Biochemist: A phenylalanine sits on an exposed strand of our target, a DUF4440 domain-containing protein from Dyadobacter.

The target reads: MKQLMTIFLLAIATTAFAQNNPPQPIDGTDCSNLFFKALLEEDANAISGLISNDFTVTNFNGSTIDARALQQAVTQGYIIVDSGMLTGTRTRTYGDVAIVQGIWNVSARIQNNGFNGDVAYTSVCMRSGGNWRVVTVQLTPAQ

The starting 76-residue minibinder reads: SALDGLSDEELEAFQGAATPMQMYISSVRRYGPEALKRLHFEFSPESQAALRKVEESPELMRAFLEQLAELDRQAQ

Structure prediction before any mutation:
């Protein structure tokens, strides 16, 4: 009995550390949600782990920036998301590709110039090598 | 050039105002003026001051419009 309790406690501790350590997305929806959460938290390291090497985001003004530019913009405080809520999220999954769409109710600043409102988003997420990553995000004003 | 007359702080505000201004103009151009009822833009005091200088100087206006045109090309 004591030996089984010791083995069980060790297994729980090992499992708990493994379960609490990797912030890997469990599916395409989770991948997209964690990406927007990382933007809100200004967590450039989390963003780096959530996007593909060839990631792009196209803003509603038609401007497109890549993975390196986004990481630099967050690190340098060029882009700051003050608040953001995802609503109406719907996902279509095609094997290793997920298309995640919804409304981002956001308040943000770009070089201290603010904007807020409802922004429709489309995230394309892809599982490669067992890991989900965001490949692209398209933003447009919500109707 | 007209930009040589700006302090480092003013130049930073001038350059920083271009992106949100292009976002503002592009929103109206692409989606019509009704887009502004759902998206609200708030320019910083520094950007507003820089934009006022732009409005008062034909040379600064030309430089600013060239920045907006470059941003538009990048958005294509």
């Amino acid at each position: 009995m004591k030996q089984l309790m010791t083995i069980f406690l060790l297994a729980i501790a090992t499992t708990a550390f493994a379960q609490n350590n990797p912030p890997q997305p469990i599916d395409g929806t989770d991948c997209s949600n964690l990406f927007f959460k990382a933007l809100l938290e200004e967590d450039a390291n989390a963003i780096s782990g959530l996007i593909s090497n060839d990631f792009t985001v196209t803003n509603f003004n038609g401007s497109t920036i890549d993975a390196r530019a986004l990481q630099q913009a967050v690190t340098q405080g060029y882009i700051i998301v003050d608040s953001g809520m995802l609503t109406g999220t719907r996902t279509r999954t095609y094997g290793d590709v997920a298309i995640v769409q919804g409304i981002w109710n956001v308040s943000a600043r770009i070089q201290n110039n603010g904007f807020n409102g409802d922004v429709a988003y489309t995230s394309v997420c892809m599982r490669s090598g067992g890991n989900w990553r965001v490949v692209t995000v398209q933003l447009t004003p919500a109707q | 050039s007209a930009l040589d007359g700006l302090s480092d702080e003013e130049l930073e505000a001038f350059q920083g105002a271009a992106t949100p201004m292009q976002m503002y103009i592009s929103s109206v151009r692409r989606y019509g003026p009704e887009a502004l009822k759902r998206l609200h833009f708030e320019f910083s005091p520094e950007s507003q001051a820089a934009l006022r200088k732009v409005e008062e100087s034909p040379e600064l206006m030309r430089a600013f419009l060239e920045q907006l045109a470059e941003l538009d090309r990048q958005a294509q």

How do they meet?

Structural biologist: All structures and binding effects here are computed, with none measured. That phenylalanine, target F115, lies against binder M23 and F41, as does target F60. Binder H40 and E42 pair backbone to backbone with target N116 and G114.

Biochemist: In the first step, are the binder mutations P20F and A75I tolerated without loss of predicted affinity?

Structural biologist: Yes, and predicted affinity even improves greatly. In the first helix, proline touches only target N113, while phenylalanine also covers G114 and F115. In the last helix, isoleucine extends alanine's contact with target G62 to S63. Both plausibly bury more surface, though their shares are inseparable. Both enter the running best.

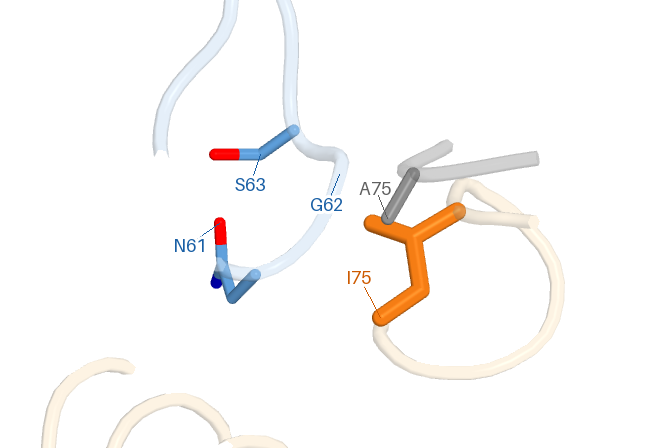
A75I beside target N61, G62 and S63, with the old side chain gray, the new orange and the target blue. Throughout, dashed lines are the polar contacts of just the one model drawn; some don't hold up in repeat predictions, and the text doesn't count them.

Biochemist: Do Y31P, R38I and I75V disrupt association?

Structural biologist: Yes, modelled association is badly disrupted. Y31 hydrogen-bonds to the target's F60 backbone and rests against P141; proline holds neither and may distort the first helix. Loop residue I38 settles against target P141 through Q143, and V75 keeps isoleucine's partners, so I suspect the proline.

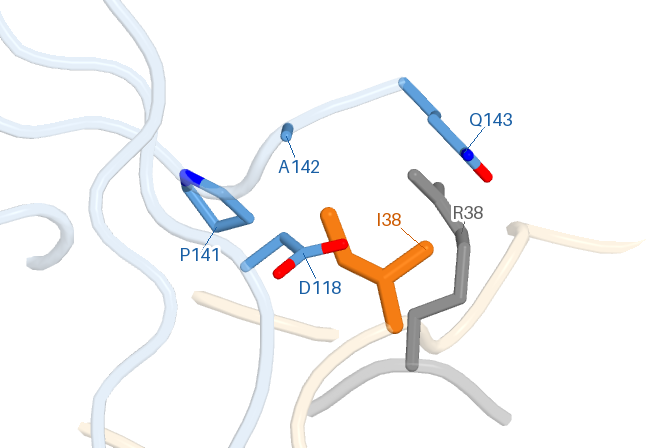
R38I beside target D118, P141, A142 and Q143.

Biochemist: Compared with the running best, does the F20L, R38K version bind better?

Structural biologist: No, predicted binding declines. K38 gains a backbone hydrogen bond with target D118, but leucine gives up target G114 and F115. Losing the ring's broad face may outweigh that bond.

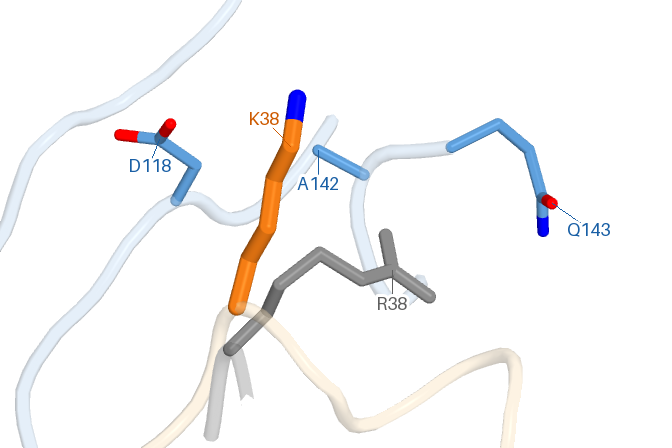
R38K beside target D118, A142 and Q143.

Biochemist: Are H40F and S44P tolerated?

Structural biologist: No, predicted affinity falls sharply, and no reliable arrangement emerges. H40 normally pairs with target N116, and the backbone of loop residue S44 bonds to target N113. Proline, rigid and lacking an amide hydrogen, could upset that loop, though H40F may contribute.

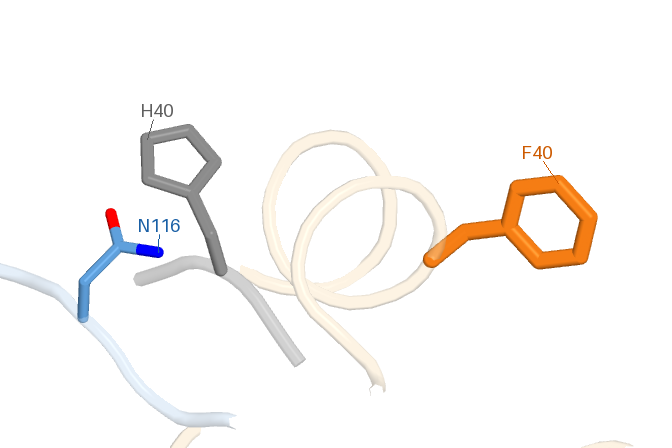
H40F overlaid on the earlier pose, beside target N116.

Biochemist: Do S26L, L39F and F41P disrupt association?

Structural biologist: Yes, severely in the prediction, which cannot place the binder with confidence. S26 only grazes target N61, but L39 contacts target F115 and P141, and F41 meets target F60 and F115. Proline removes that ring and suits strands poorly, making it a likely cause.

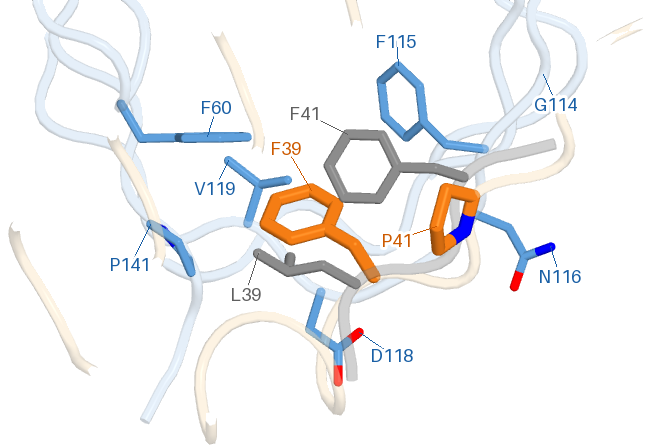
L39F and F41P among target F60, F115, N116 and P141.

Biochemist: Does the F20W, F43Y version improve on the running best?

Structural biologist: No, computed binding declines. Tryptophan adds target I110 and a hydrogen bond to the G114 backbone, while loop position 43 stays peripheral. Binder M23 loses target I110, so the larger ring may displace its neighbour.

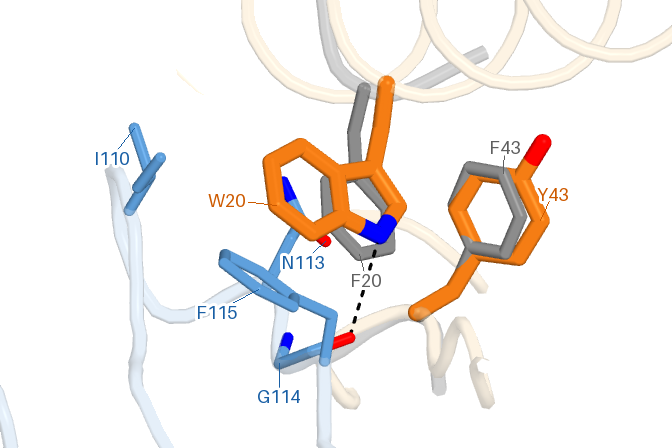
F20W and F43Y with target I110, N113, G114 and F115.

Biochemist: Are G16A, S26G and R38G tolerated?

Structural biologist: Yes, and expected affinity improves. In the first helix, A16 turns glancing contacts into packing against target Q111 and a backbone hydrogen bond to N113; alanine also suits helices better than glycine. Positions 26 and 38 still only skim the target, but binder L39 gains target F60 and G117, perhaps through a freer loop. No mutation is isolated, and all three join the running best.

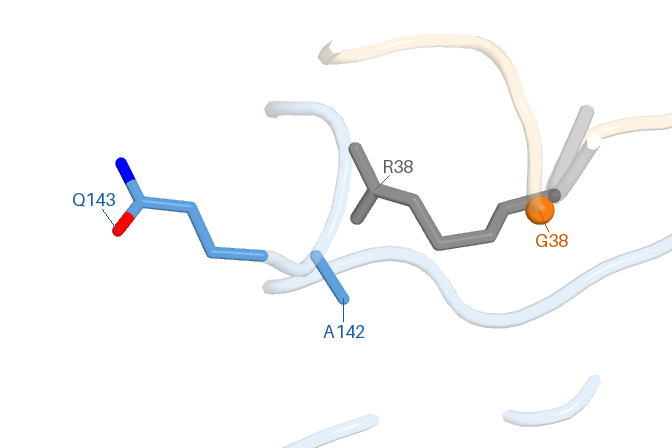
R38G beside target A142 and Q143.

Biochemist: Do Y31E, L36E and S47N disrupt association?

Structural biologist: Yes, predicted association suffers greatly, leaving no dependable pose. Y31 lies against target F60, T140 and P141, with the second helix's L36 nearby, and charged glutamates probably suit this largely nonpolar patch poorly. In the third helix, S47N also alters a hydrogen-bond partner of target N113.

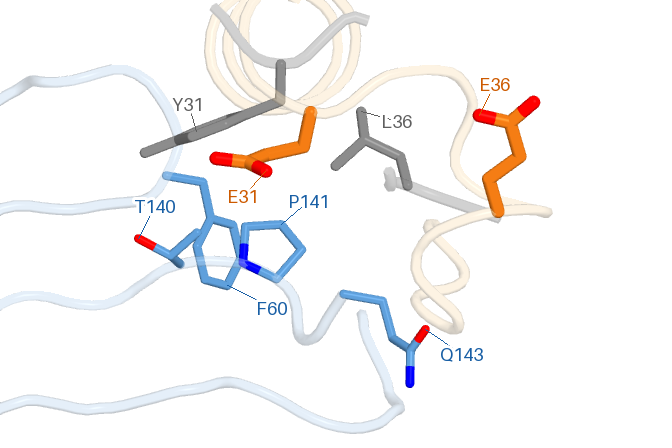
Y31E and L36E near target F60, T140 and P141.

Biochemist: Against the running best, do G26R, G38Q and E42R improve binding?

Structural biologist: No, predicted binding declines despite new hydrogen bonds. Previously marginal positions 26 and 38 bond to the backbones of target N61 and D118, and R42 keeps its strand pairing while reaching target N116. However, binder R30 loses target N61 and G62, and binder I75 loses target N61, suggesting competition for space.

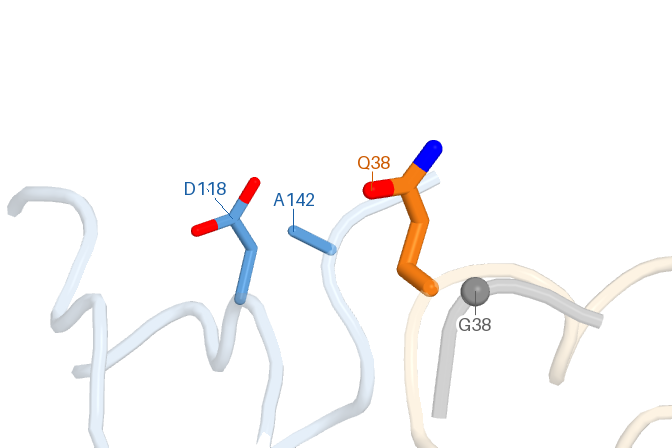
G38Q near target D118 and A142, with the old binder overlaid on the new pose.

Biochemist: Are F20L, F41S and S44E tolerated?

Structural biologist: No, computed affinity drops steeply, with no trustworthy pose. Both binder phenylalanines normally touch target F115, so removing them plausibly strips the hydrophobic centre. The glutamate's effect beside target N112 cannot be separated.

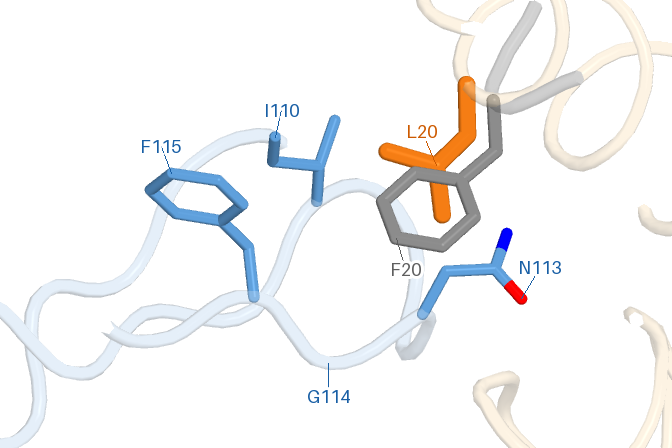
F20L overlaid on the earlier pose, with target I110, N113, G114 and F115.

Biochemist: Do F20W and F41A disrupt association?

Structural biologist: Yes, modelled association is heavily disrupted, and the binder's placement is uncertain. The earlier tryptophan variant still docks, which points toward alanine being too small to replace F41 against target F115.

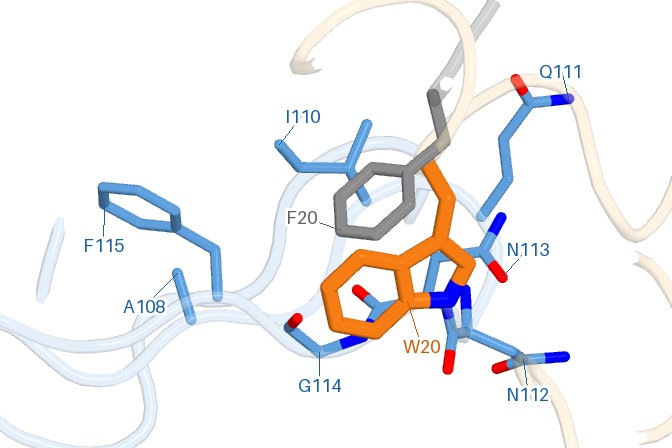
F20W overlaid on the earlier pose, with target I110 through F115.

Biochemist: Does the A16P, F20Y, G38N version bind better than the running best?

Structural biologist: No, predicted binding declines steeply. P16 keeps target Q111 but loses the bond to N113. Y20 gains target I110 and a bond to the G114 backbone but leaves F115, perhaps to accommodate its hydroxyl. N38 remains marginal. Either loss could matter.

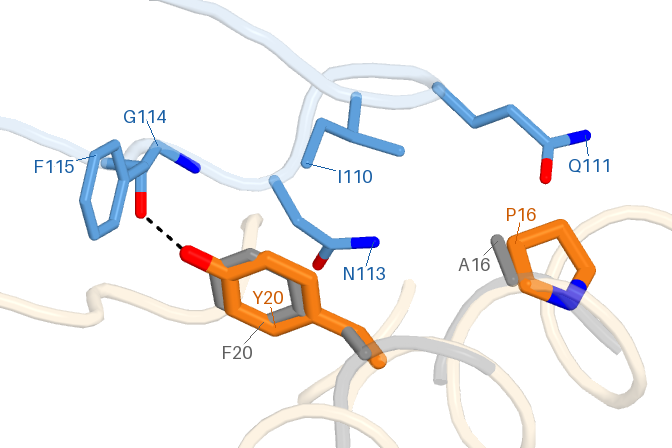
F20Y and A16P with target I110, Q111, N113, G114 and F115.

Biochemist: Are M23I and F43Y tolerated?

Structural biologist: Yes, with predicted affinity about unchanged, so the running best stays. In the first helix, methionine nestles against target F60, I110 and F115, whereas isoleucine merely brushes N59, N61 and I110. Position 43 still grazes target N113. The contacts don't explain this tolerance.

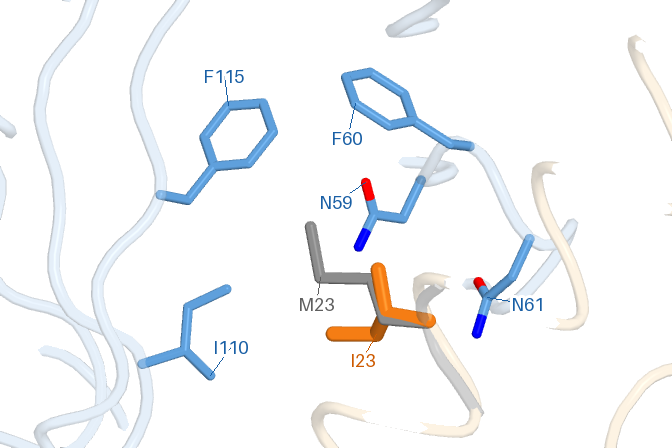
M23I among target N59, F60, N61, I110 and F115.

Biochemist: Do F20W, L39A and F41P disrupt association?

Structural biologist: Yes, predicted association is far weaker, without a credible pose. L39 spans target F60, F115, G117 and P141, a reach alanine lacks. All three mutations alter partners of target F115, probably dismantling that cluster.

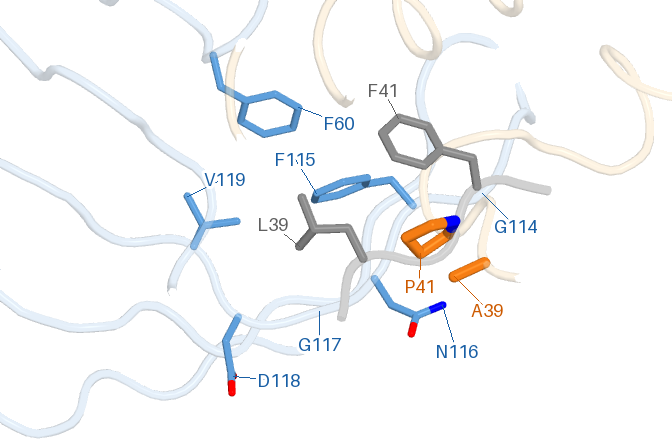
L39A and F41P overlaid on the earlier pose, with target F60, F115 and G117.

Biochemist: Compared with the running best, do Q22S and S44H improve binding?

Structural biologist: No, expected binding declines. Helix position 22 goes from brushing target N61 to bonding it through the binder backbone. H44 keeps serine's contacts and adds packing against target N113. These gains leave the decline unexplained.

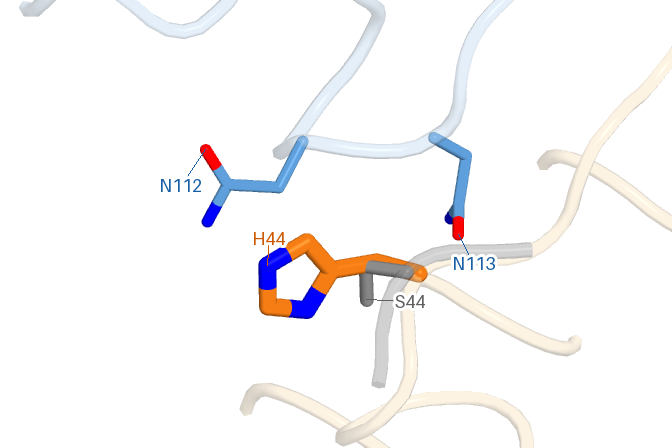
S44H beside target N112 and N113.

Biochemist: Are Y31H and I75T tolerated?

Structural biologist: Yes, computed affinity is on a par, and neither is carried forward. Histidine loses target T140 but keeps F60 and P141 and bonds to the F60 backbone, so another ring apparently serves. Threonine, branched like isoleucine, retains target G62 and S63 while losing N61.

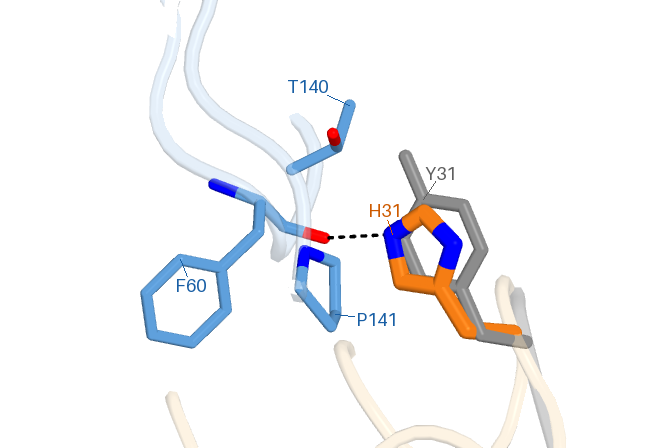
Y31H beside target F60, T140 and P141.

Biochemist: Which design is best overall?

Structural biologist: The one carrying G16A, P20F, S26G, R38G and A75I, predicted to bind far better than the start, with a confidently modelled interface: SALDGLSDEELEAFQAAATFMQMYIGSVRRYGPEALKGLHFEFSPESQAALRKVEESPELMRAFLEQLAELDRQIQ

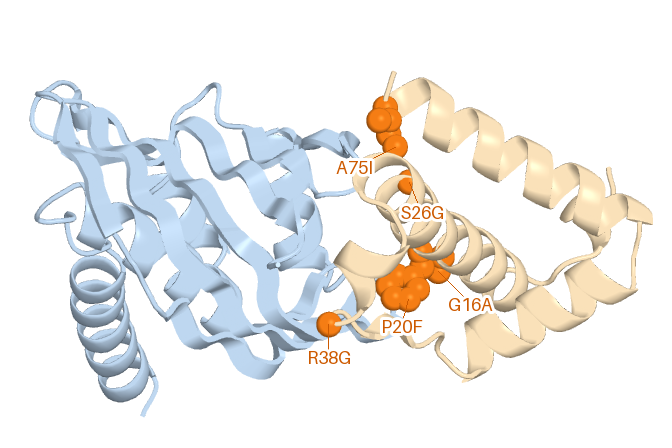
The final complex, target pale blue and binder pale orange, with changed side chains as orange spheres.

Biochemist: What does this target want from a binder?

Structural biologist: The predictions favor a hydrophobic cluster around target F115 and F60: phenylalanines at binder positions 20 and 41, leucine at 39, and tyrosine or histidine at 31. Alongside it, they favor strand pairing through binder 40 and 42, and small residues, A16, S44 and S47, bonding to target N113. Binder 23 accepts methionine or isoleucine, and 75 isoleucine or threonine.

They disfavor prolines at binder 16, 31, 41 and 44, acidic residues facing target P141, shrinking binder F41, and swapping F20 for leucine, tyrosine or tryptophan. Every step combines mutations, so these preferences are inferences, but extra hydrogen bonds repeatedly fail to improve predicted binding when existing packing is lost.